The starting design is a helical minibinder of 63 residues that rests its first helix, third helix and tail against the lactose phosphotransferase system repressor.

Target: MIVERLRDADQVGVAELAEATGASEMTVRRDLDHLASRGVLRRVHGGAVPASPSGVEPPFAARATAAIAAKRAIAAAAAELIRDGETVVLDSGTTALELARLLRGRPITVMPLSLHAVRELADDPDVRLLLPGGEPRPGEQALVGPLTLASLRALRFDVAVLSPCAFGLDSGLTAFDLGDAEVKQAALDVAARAIVLADGAKWGRAALARICPADRADVVITDPGAPEDQRAALAERGVLVHVAVPWESR

Starting binder: SVAERLRRLVRHMEWLRDRGLMDPDQLEALARLRERAERGGEATEEDVREAIRVTAEASAPLQ

Predicted structure:
């Protein structure tokens, strides 16, 4: 029944399912957790959504508005970890774009890997902007290819900030696009520390191309939607896991 | 290894210290855990759990 309801709707709620089945909300949560552990669905706050194929990338425009409060909270926490005078390579992605907006006015050096972030920072008198070469992917505007790699490999950074579309304890950081994965790998190689921005919806997902193991991150900044057991397991591997609480939930 | 995990967590604590996010009790824990990480063979799972807890507490104000 749960699988059939997900096929017919984009999302199901715990309360909705409890009403429909006559079961307690605790029973429904347990059943959803079991199905999620089998890869049939993915848990979200208050319910579940269908599991996505690893080869299907959600559009940038749709991601830009999804979970915006969580992404803003994550970006705010990341901005606190970047000190004035530091050098930053800033990944493509919608959460990284929120961070770019918060870095305006800071006396820092930034190489953005997205034209979206370049546009946010280009007119800022305080940020030292380093432009990579490369070919932007349509819609995503992520810079990829040998000129991007050459730009990264010419430099050393204090911090790499990555915003993967898919994050998992066992799968690590993964990307849908091979060129994107390669650029993220290169960014990690040229930075002293790695901060990963992964809202709760990113957890338990895997895409086609591997970037790195989950514990390659020095810091993972997430929101309360991330599964607690996975957060704890990652922390035991020596990763700083920070849960940023959206302002409307405080 | 336990020692490697502890050294990594100590680096995170030092990073939070450098950003002014640690109180005196947390700074004392850092000094102790740093010394244990440097001695290699003395690092324990209990040290790792302490480092995780202190790091989580110190990073809470980031929001």

Residues numbered up to 63 here are the binder's, and all higher numbers are the target's. On the first helix, Arg8 and His12 hydrogen-bond to target loop backbone, while Trp15 lies against Leu81, Arg193, Ile195 and Val219. The third helix reaches Glu236, Leu240 and His242, and the tail sets Leu62 beside Leu81. All structures and outcomes are computed predictions, untested by experiment. Each trial makes replacements in the working design, the best one so far.

## Trial 1

Would I52M+L62Q+Q63L make the binder hold the target more firmly? No, less firmly, by prediction. Ile52 normally touches Ala235 and Glu236, and Leu62 nestles among Ala77, Glu80, Leu81 and His242. Polar glutamine may suit that patch poorly, but the variant cannot be placed reliably, so the cause is uncertain.

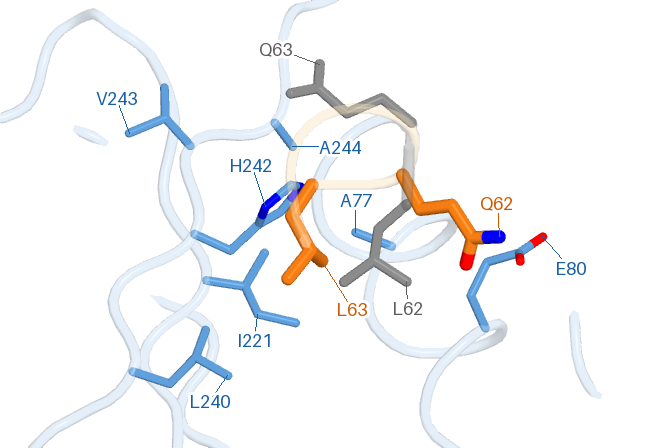
Q63L+L62Q overlaid on the earlier pose near Ala77, Glu80 and His242, with old side chains gray, new ones orange and target residues blue. Dashes in these pictures mark polar contacts in a single prediction; the description keeps to bonds found in a majority of the models.

## Trial 2

Is H12N an improvement or a regression? A large predicted improvement, and it enters the working design. Asn12 keeps histidine's hydrogen bonds to Arg193 and the backbone of Asp218 and Gly238. Nearby, Arg8 trades its salt bridge with Asp218 for a bond to Arg237's backbone. The smaller amide may satisfy the same partners with less crowding.

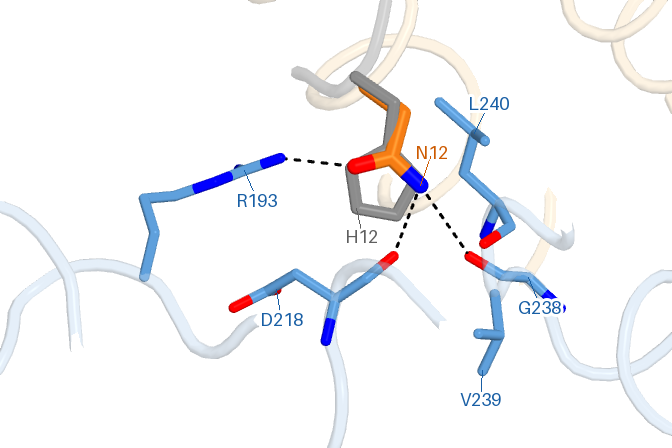
H12N among the target's Arg193, Asp218, Gly238 and Leu240.

## Trial 3

In which direction does N12I+Q63M push predicted binding? Sharply downward. Ile12 touches Val239 and Leu240, but its hydrocarbon side chain cannot make asparagine's hydrogen bonds. In the tail, Met63 loses glutamine's bonds to Glu80 and Val245. Either loss of polar pairing could be responsible.

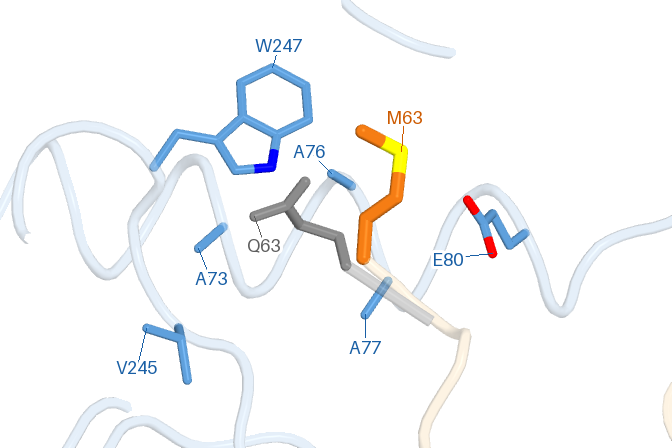
Q63M beside the target's Ala76, Glu80 and Val245.

## Trial 4

What would you expect R8M+R11P+L62W to do to binding? Probably weaken it greatly, according to the model. No dependable pose emerges, leaving only chemical suspects. Methionine cannot copy Arg8's bonds to target backbone, proline may disrupt the first helix, and tryptophan may be too bulky for Leu62's site.

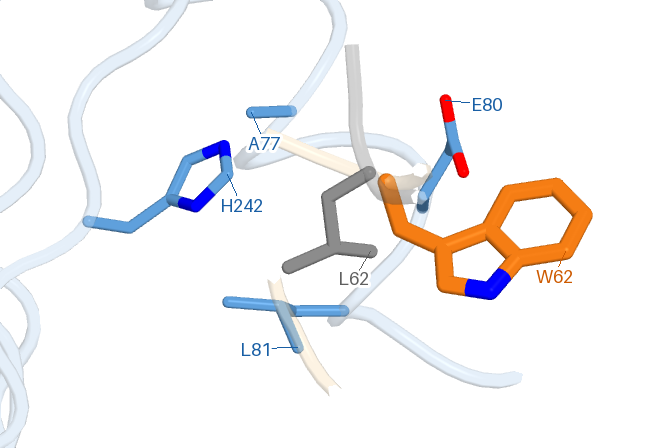
L62W overlaid on the earlier pose near the target's Glu80, Leu81 and His242.

## Trial 5

Does S59A favour binding or disfavour it? Neither, the prediction suggests, so serine stays for now. This third-helix position exchanges a backbone hydrogen bond with His242 for contact with Leu240, apparently an even trade.

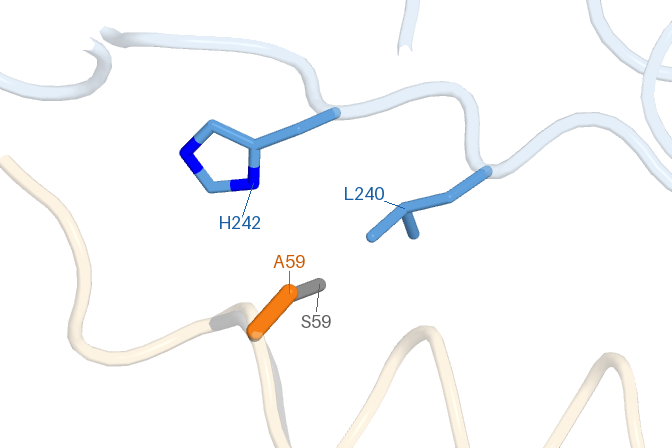
S59A beside the target's Leu240 and His242.

## Trial 6

With R8K+W15F, would the binder hold on more firmly? Yes, by prediction, and both replacements carry forward. Lys8 keeps the bonds to Asp215 and Ala217 backbone, adding a salt bridge with Asp218 and contact with Val239. Phe15 covers much of tryptophan's patch, except Ile195. Smaller side chains of similar chemistry may fit better, though neither replacement can take sole credit.

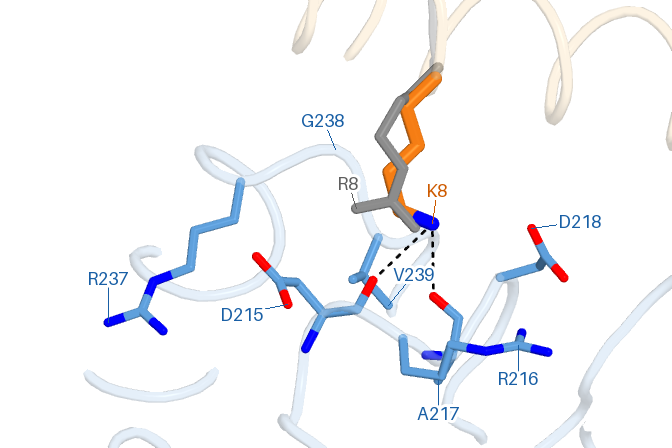
R8K near the target's Asp215, Ala217, Asp218 and Val239.

## Trial 7

Is K8N+I52H a step forward or back from the working design? A long step back in predicted binding. Short, neutral Asn8 retains only contact with Gly238, losing lysine's hydrogen bonds and salt bridge. His52 gives up isoleucine's hold on Ala235 and Glu236, and Arg5 also releases Glu236. Both helices seem to lose support.

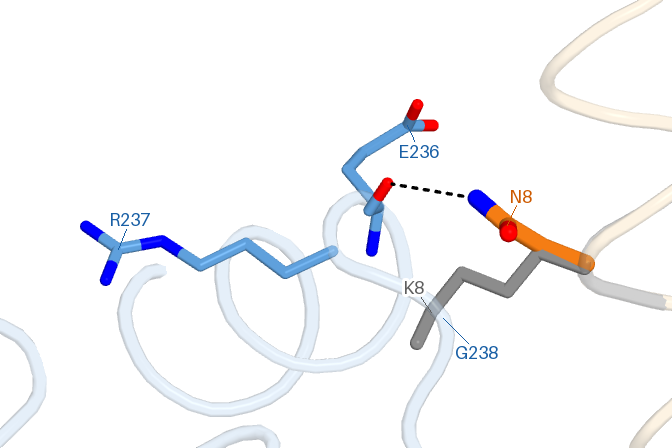
K8N near the target's Glu236, Arg237 and Gly238, with the old binder overlaid on the new pose.

## Trial 8

Which way does L62E move binding? Steeply downward in the model. Leucine's packing against Glu80, Leu81 and His242 disappears, glutamate finds no lasting partner, and neighbouring Gln63 loses contacts too. This lone replacement suggests that Leu62 anchors the tail, at a site where Glu80 would repel another negative charge.

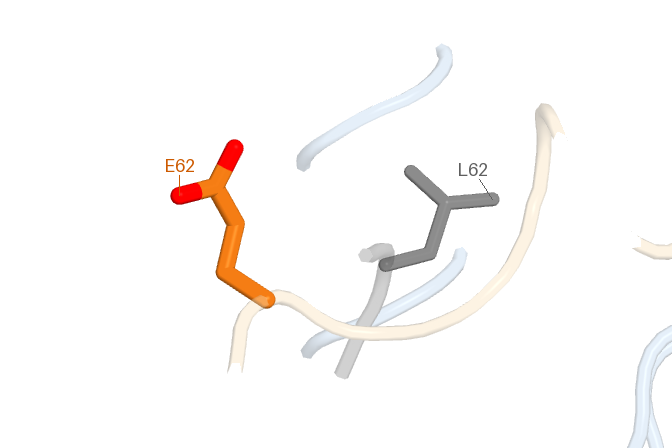
L62E, with the old binder overlaid on the new pose.

## Trial 9

What should Q26R+S59A do to binding, if anything? Probably nothing, as the prediction stays about level, and neither is kept. Position 26, on the second helix, has no stable target contact with either side chain. Ala59 again swaps the His242 bond for packing against Leu240.

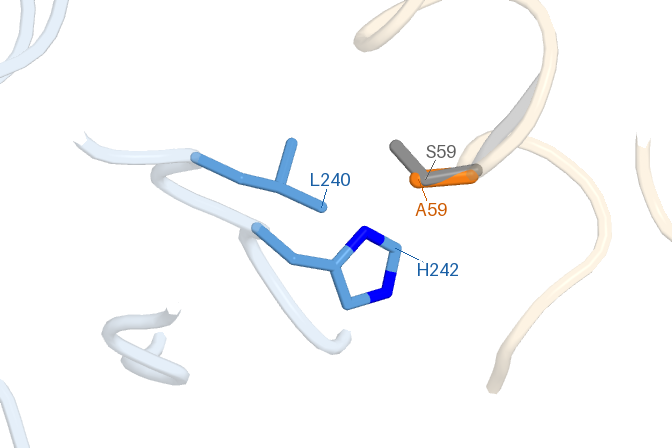
S59A with the target's Leu240 and His242.

## Trial 10

Does L9V+R49Q+S59A help binding or hinder it? It is predicted to help, and all three join the working design. Val9 keeps leucine's contact with Gly238, and Ala59 meets Leu240. On the third helix, Gln49 hydrogen-bonds to Glu236, whereas Arg49 had no regular partner. Since S59A alone changes little, that new bond is a plausible contributor, though it is not tested separately.

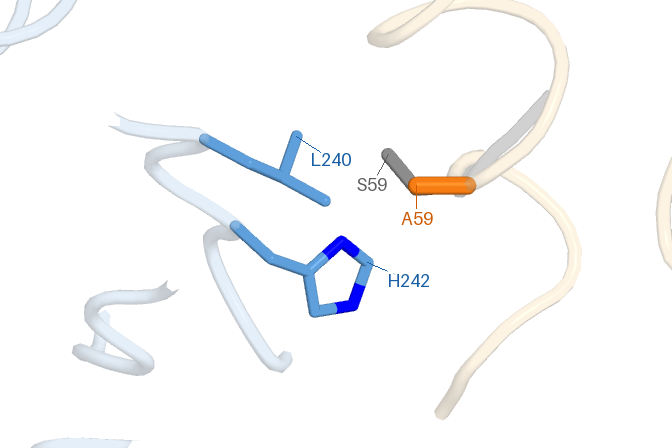
S59A next to the target's Leu240 and His242.

## Trial 11

Would K8M+N12E+L62M give a firmer grip? No, a far looser one is predicted, with no trustworthy pose. Met8 cannot make lysine's hydrogen bonds, and Glu12 would bring negative charge close to Asp218. Both seem harsher than exchanging Leu62 for another hydrophobic residue, but their effects cannot be separated.

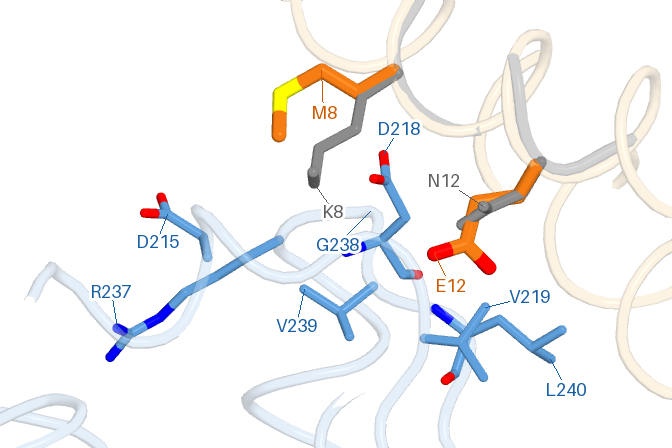
K8M+N12E overlaid on the earlier pose near the target's Asp215, Asp218 and Gly238.

## Trial 12

Is L16G+A60Y an improvement or a regression? A large predicted regression, and the binder's placement becomes uncertain. Glycine removes the side chain resting on Leu240 and may loosen the first helix. Tyrosine adds bulk where Ala60 only grazes His242, perhaps obstructing the third helix.

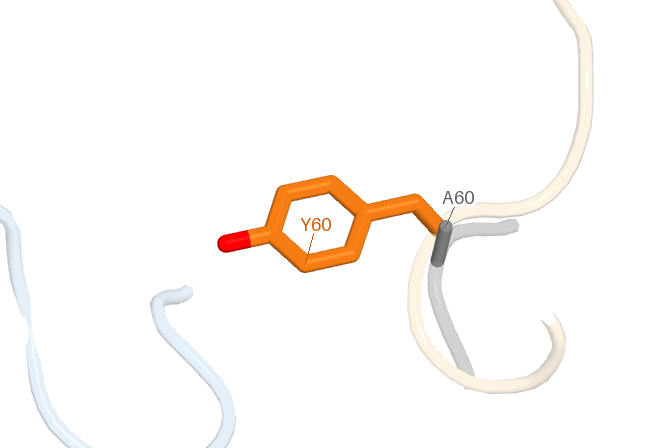
A60Y overlaid on the earlier pose.

## Trial 13

Where does R5D+F15D+L62S send predicted binding? Far downward. There is no convincing pose to inspect, but the chemistry is suggestive. Asp5 would repel Glu236, arginine's salt-bridge partner, while Asp15 and Ser62 remove hydrophobic side chains that both lean on Leu81.

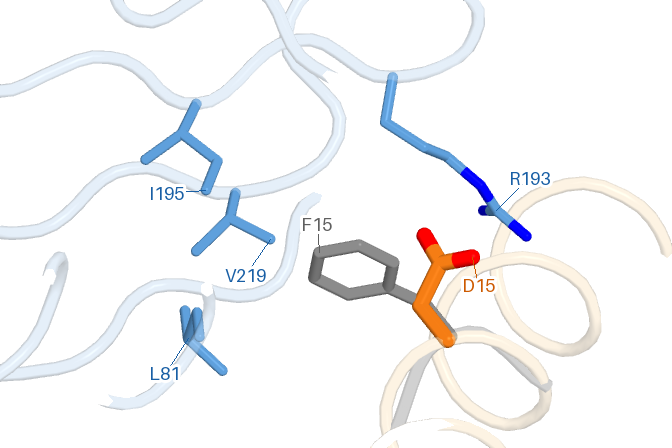
F15D overlaid on the earlier pose near the target's Leu81, Arg193 and Val219.

## Trial 14

What would you expect from R5N+F15W? Probably weaker binding, the model says. Asn5 still bonds to Glu236's backbone but lacks the charge for a salt bridge. Trp15 gains Ile195 and loses Leu81. The result fits the earlier hint that phenylalanine suits this site, although neither comparison isolates it.

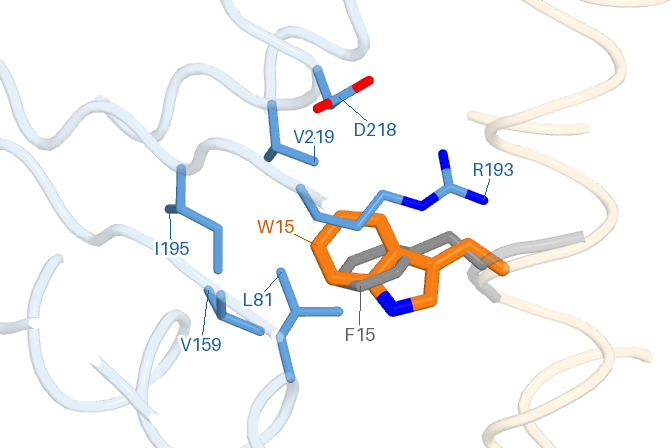
F15W among the target's Leu81, Arg193, Ile195 and Val219.

## Trial 15

Does V9K+L16M+Q49H favour binding or disfavour it? It strongly disfavours predicted binding, and the binder sits differently. Lys9 bonds to the backbone of Gly238, which valine simply touched, Met16 still meets Leu240, and His49 loses glutamine's bond to Glu236. The long lysine may help displace the binder, but the shift makes blame hard to assign.

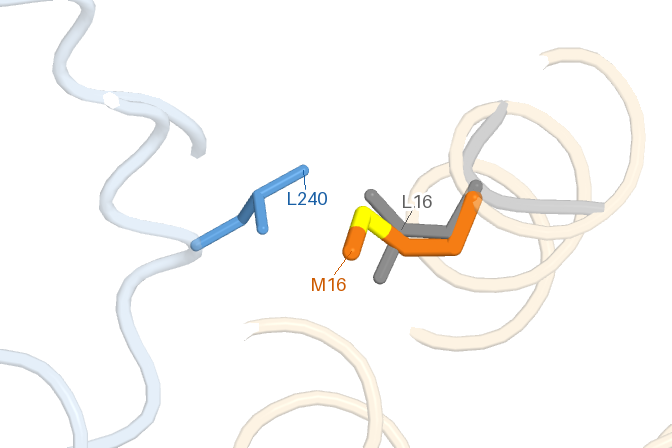
L16M beside the target's Leu240, with the old binder overlaid on the new pose.

## Trial 16

Would D18Y make the binder hold more firmly? No, less firmly, by prediction. Both residues at this first-helix position bond to Arg83 through their backbone, so the contacts do not explain the decline. Aspartate may offer longer-range attraction to nearby target arginines.

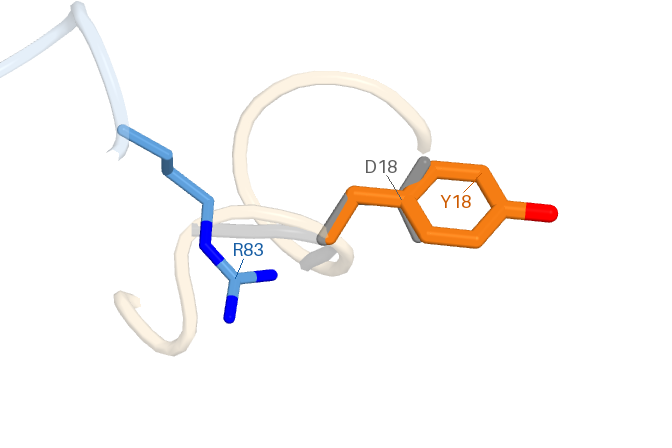
D18Y beside the target's Arg83.

## Trial 17

Is N12S+L16M+Q63L a gain or a loss for binding? A large predicted loss. Ser12 keeps the bonds to target backbone but no longer packs against Asp218, while Met16 stays on Leu240. Leu63 loses contact with Ala73 and Ala77 and the bond to Val245. A looser fit at either former amide could contribute.

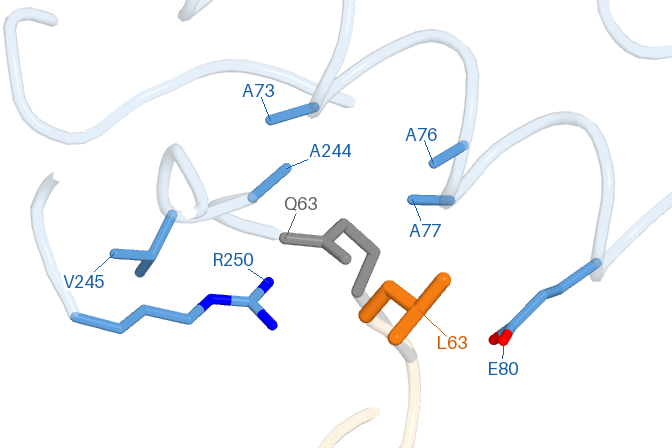
Q63L near the target's Ala73, Ala77, Glu80 and Val245.

## The resulting design

The best design carries R8K+L9V+H12N+W15F+R49Q+S59A, accumulated in trials 2, 6 and 10. It is predicted to bind far better than the start, with a confidently modelled interface.

Final binder: SVAERLRKVVRNMEFLRDRGLMDPDQLEALARLRERAERGGEATEEDVQEAIRVTAEAAAPLQ

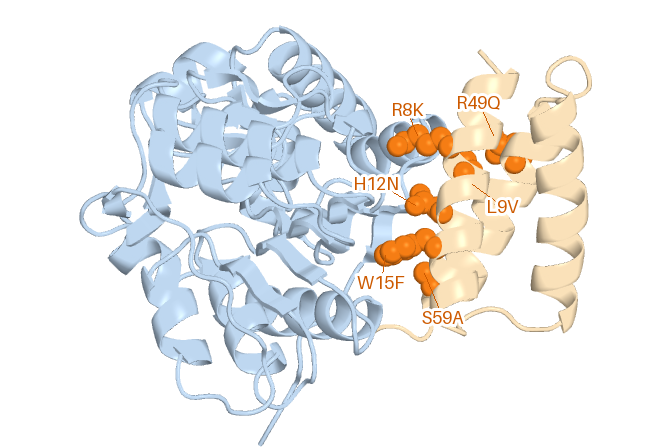
The final complex, with the target pale blue, the binder pale orange and side chains that differ from the start as orange spheres.

The predictions favour a binder that hydrogen-bonds to the target's loop backbone around Asp215, Asp218 and Gly238. The clearest preference is for compact, neutral Asn12, with long, positive Lys8 alongside. Around these, they favour hydrophobic packing: aromatic Phe15 against Leu81 and Val219, Leu16 on Leu240, and especially Leu62 against Glu80, Leu81 and His242. Arg5 and Gln49 pair with Glu236, and Gln63 with Val245's backbone, though their support comes only from combined replacements.

The same predictions argue against negative charge at position 62 and tyrosine at 18. More tentatively, they discourage acids facing Asp218 or Glu236, nonpolar side chains at 8, 12 or 63, and proline or glycine within the first helix.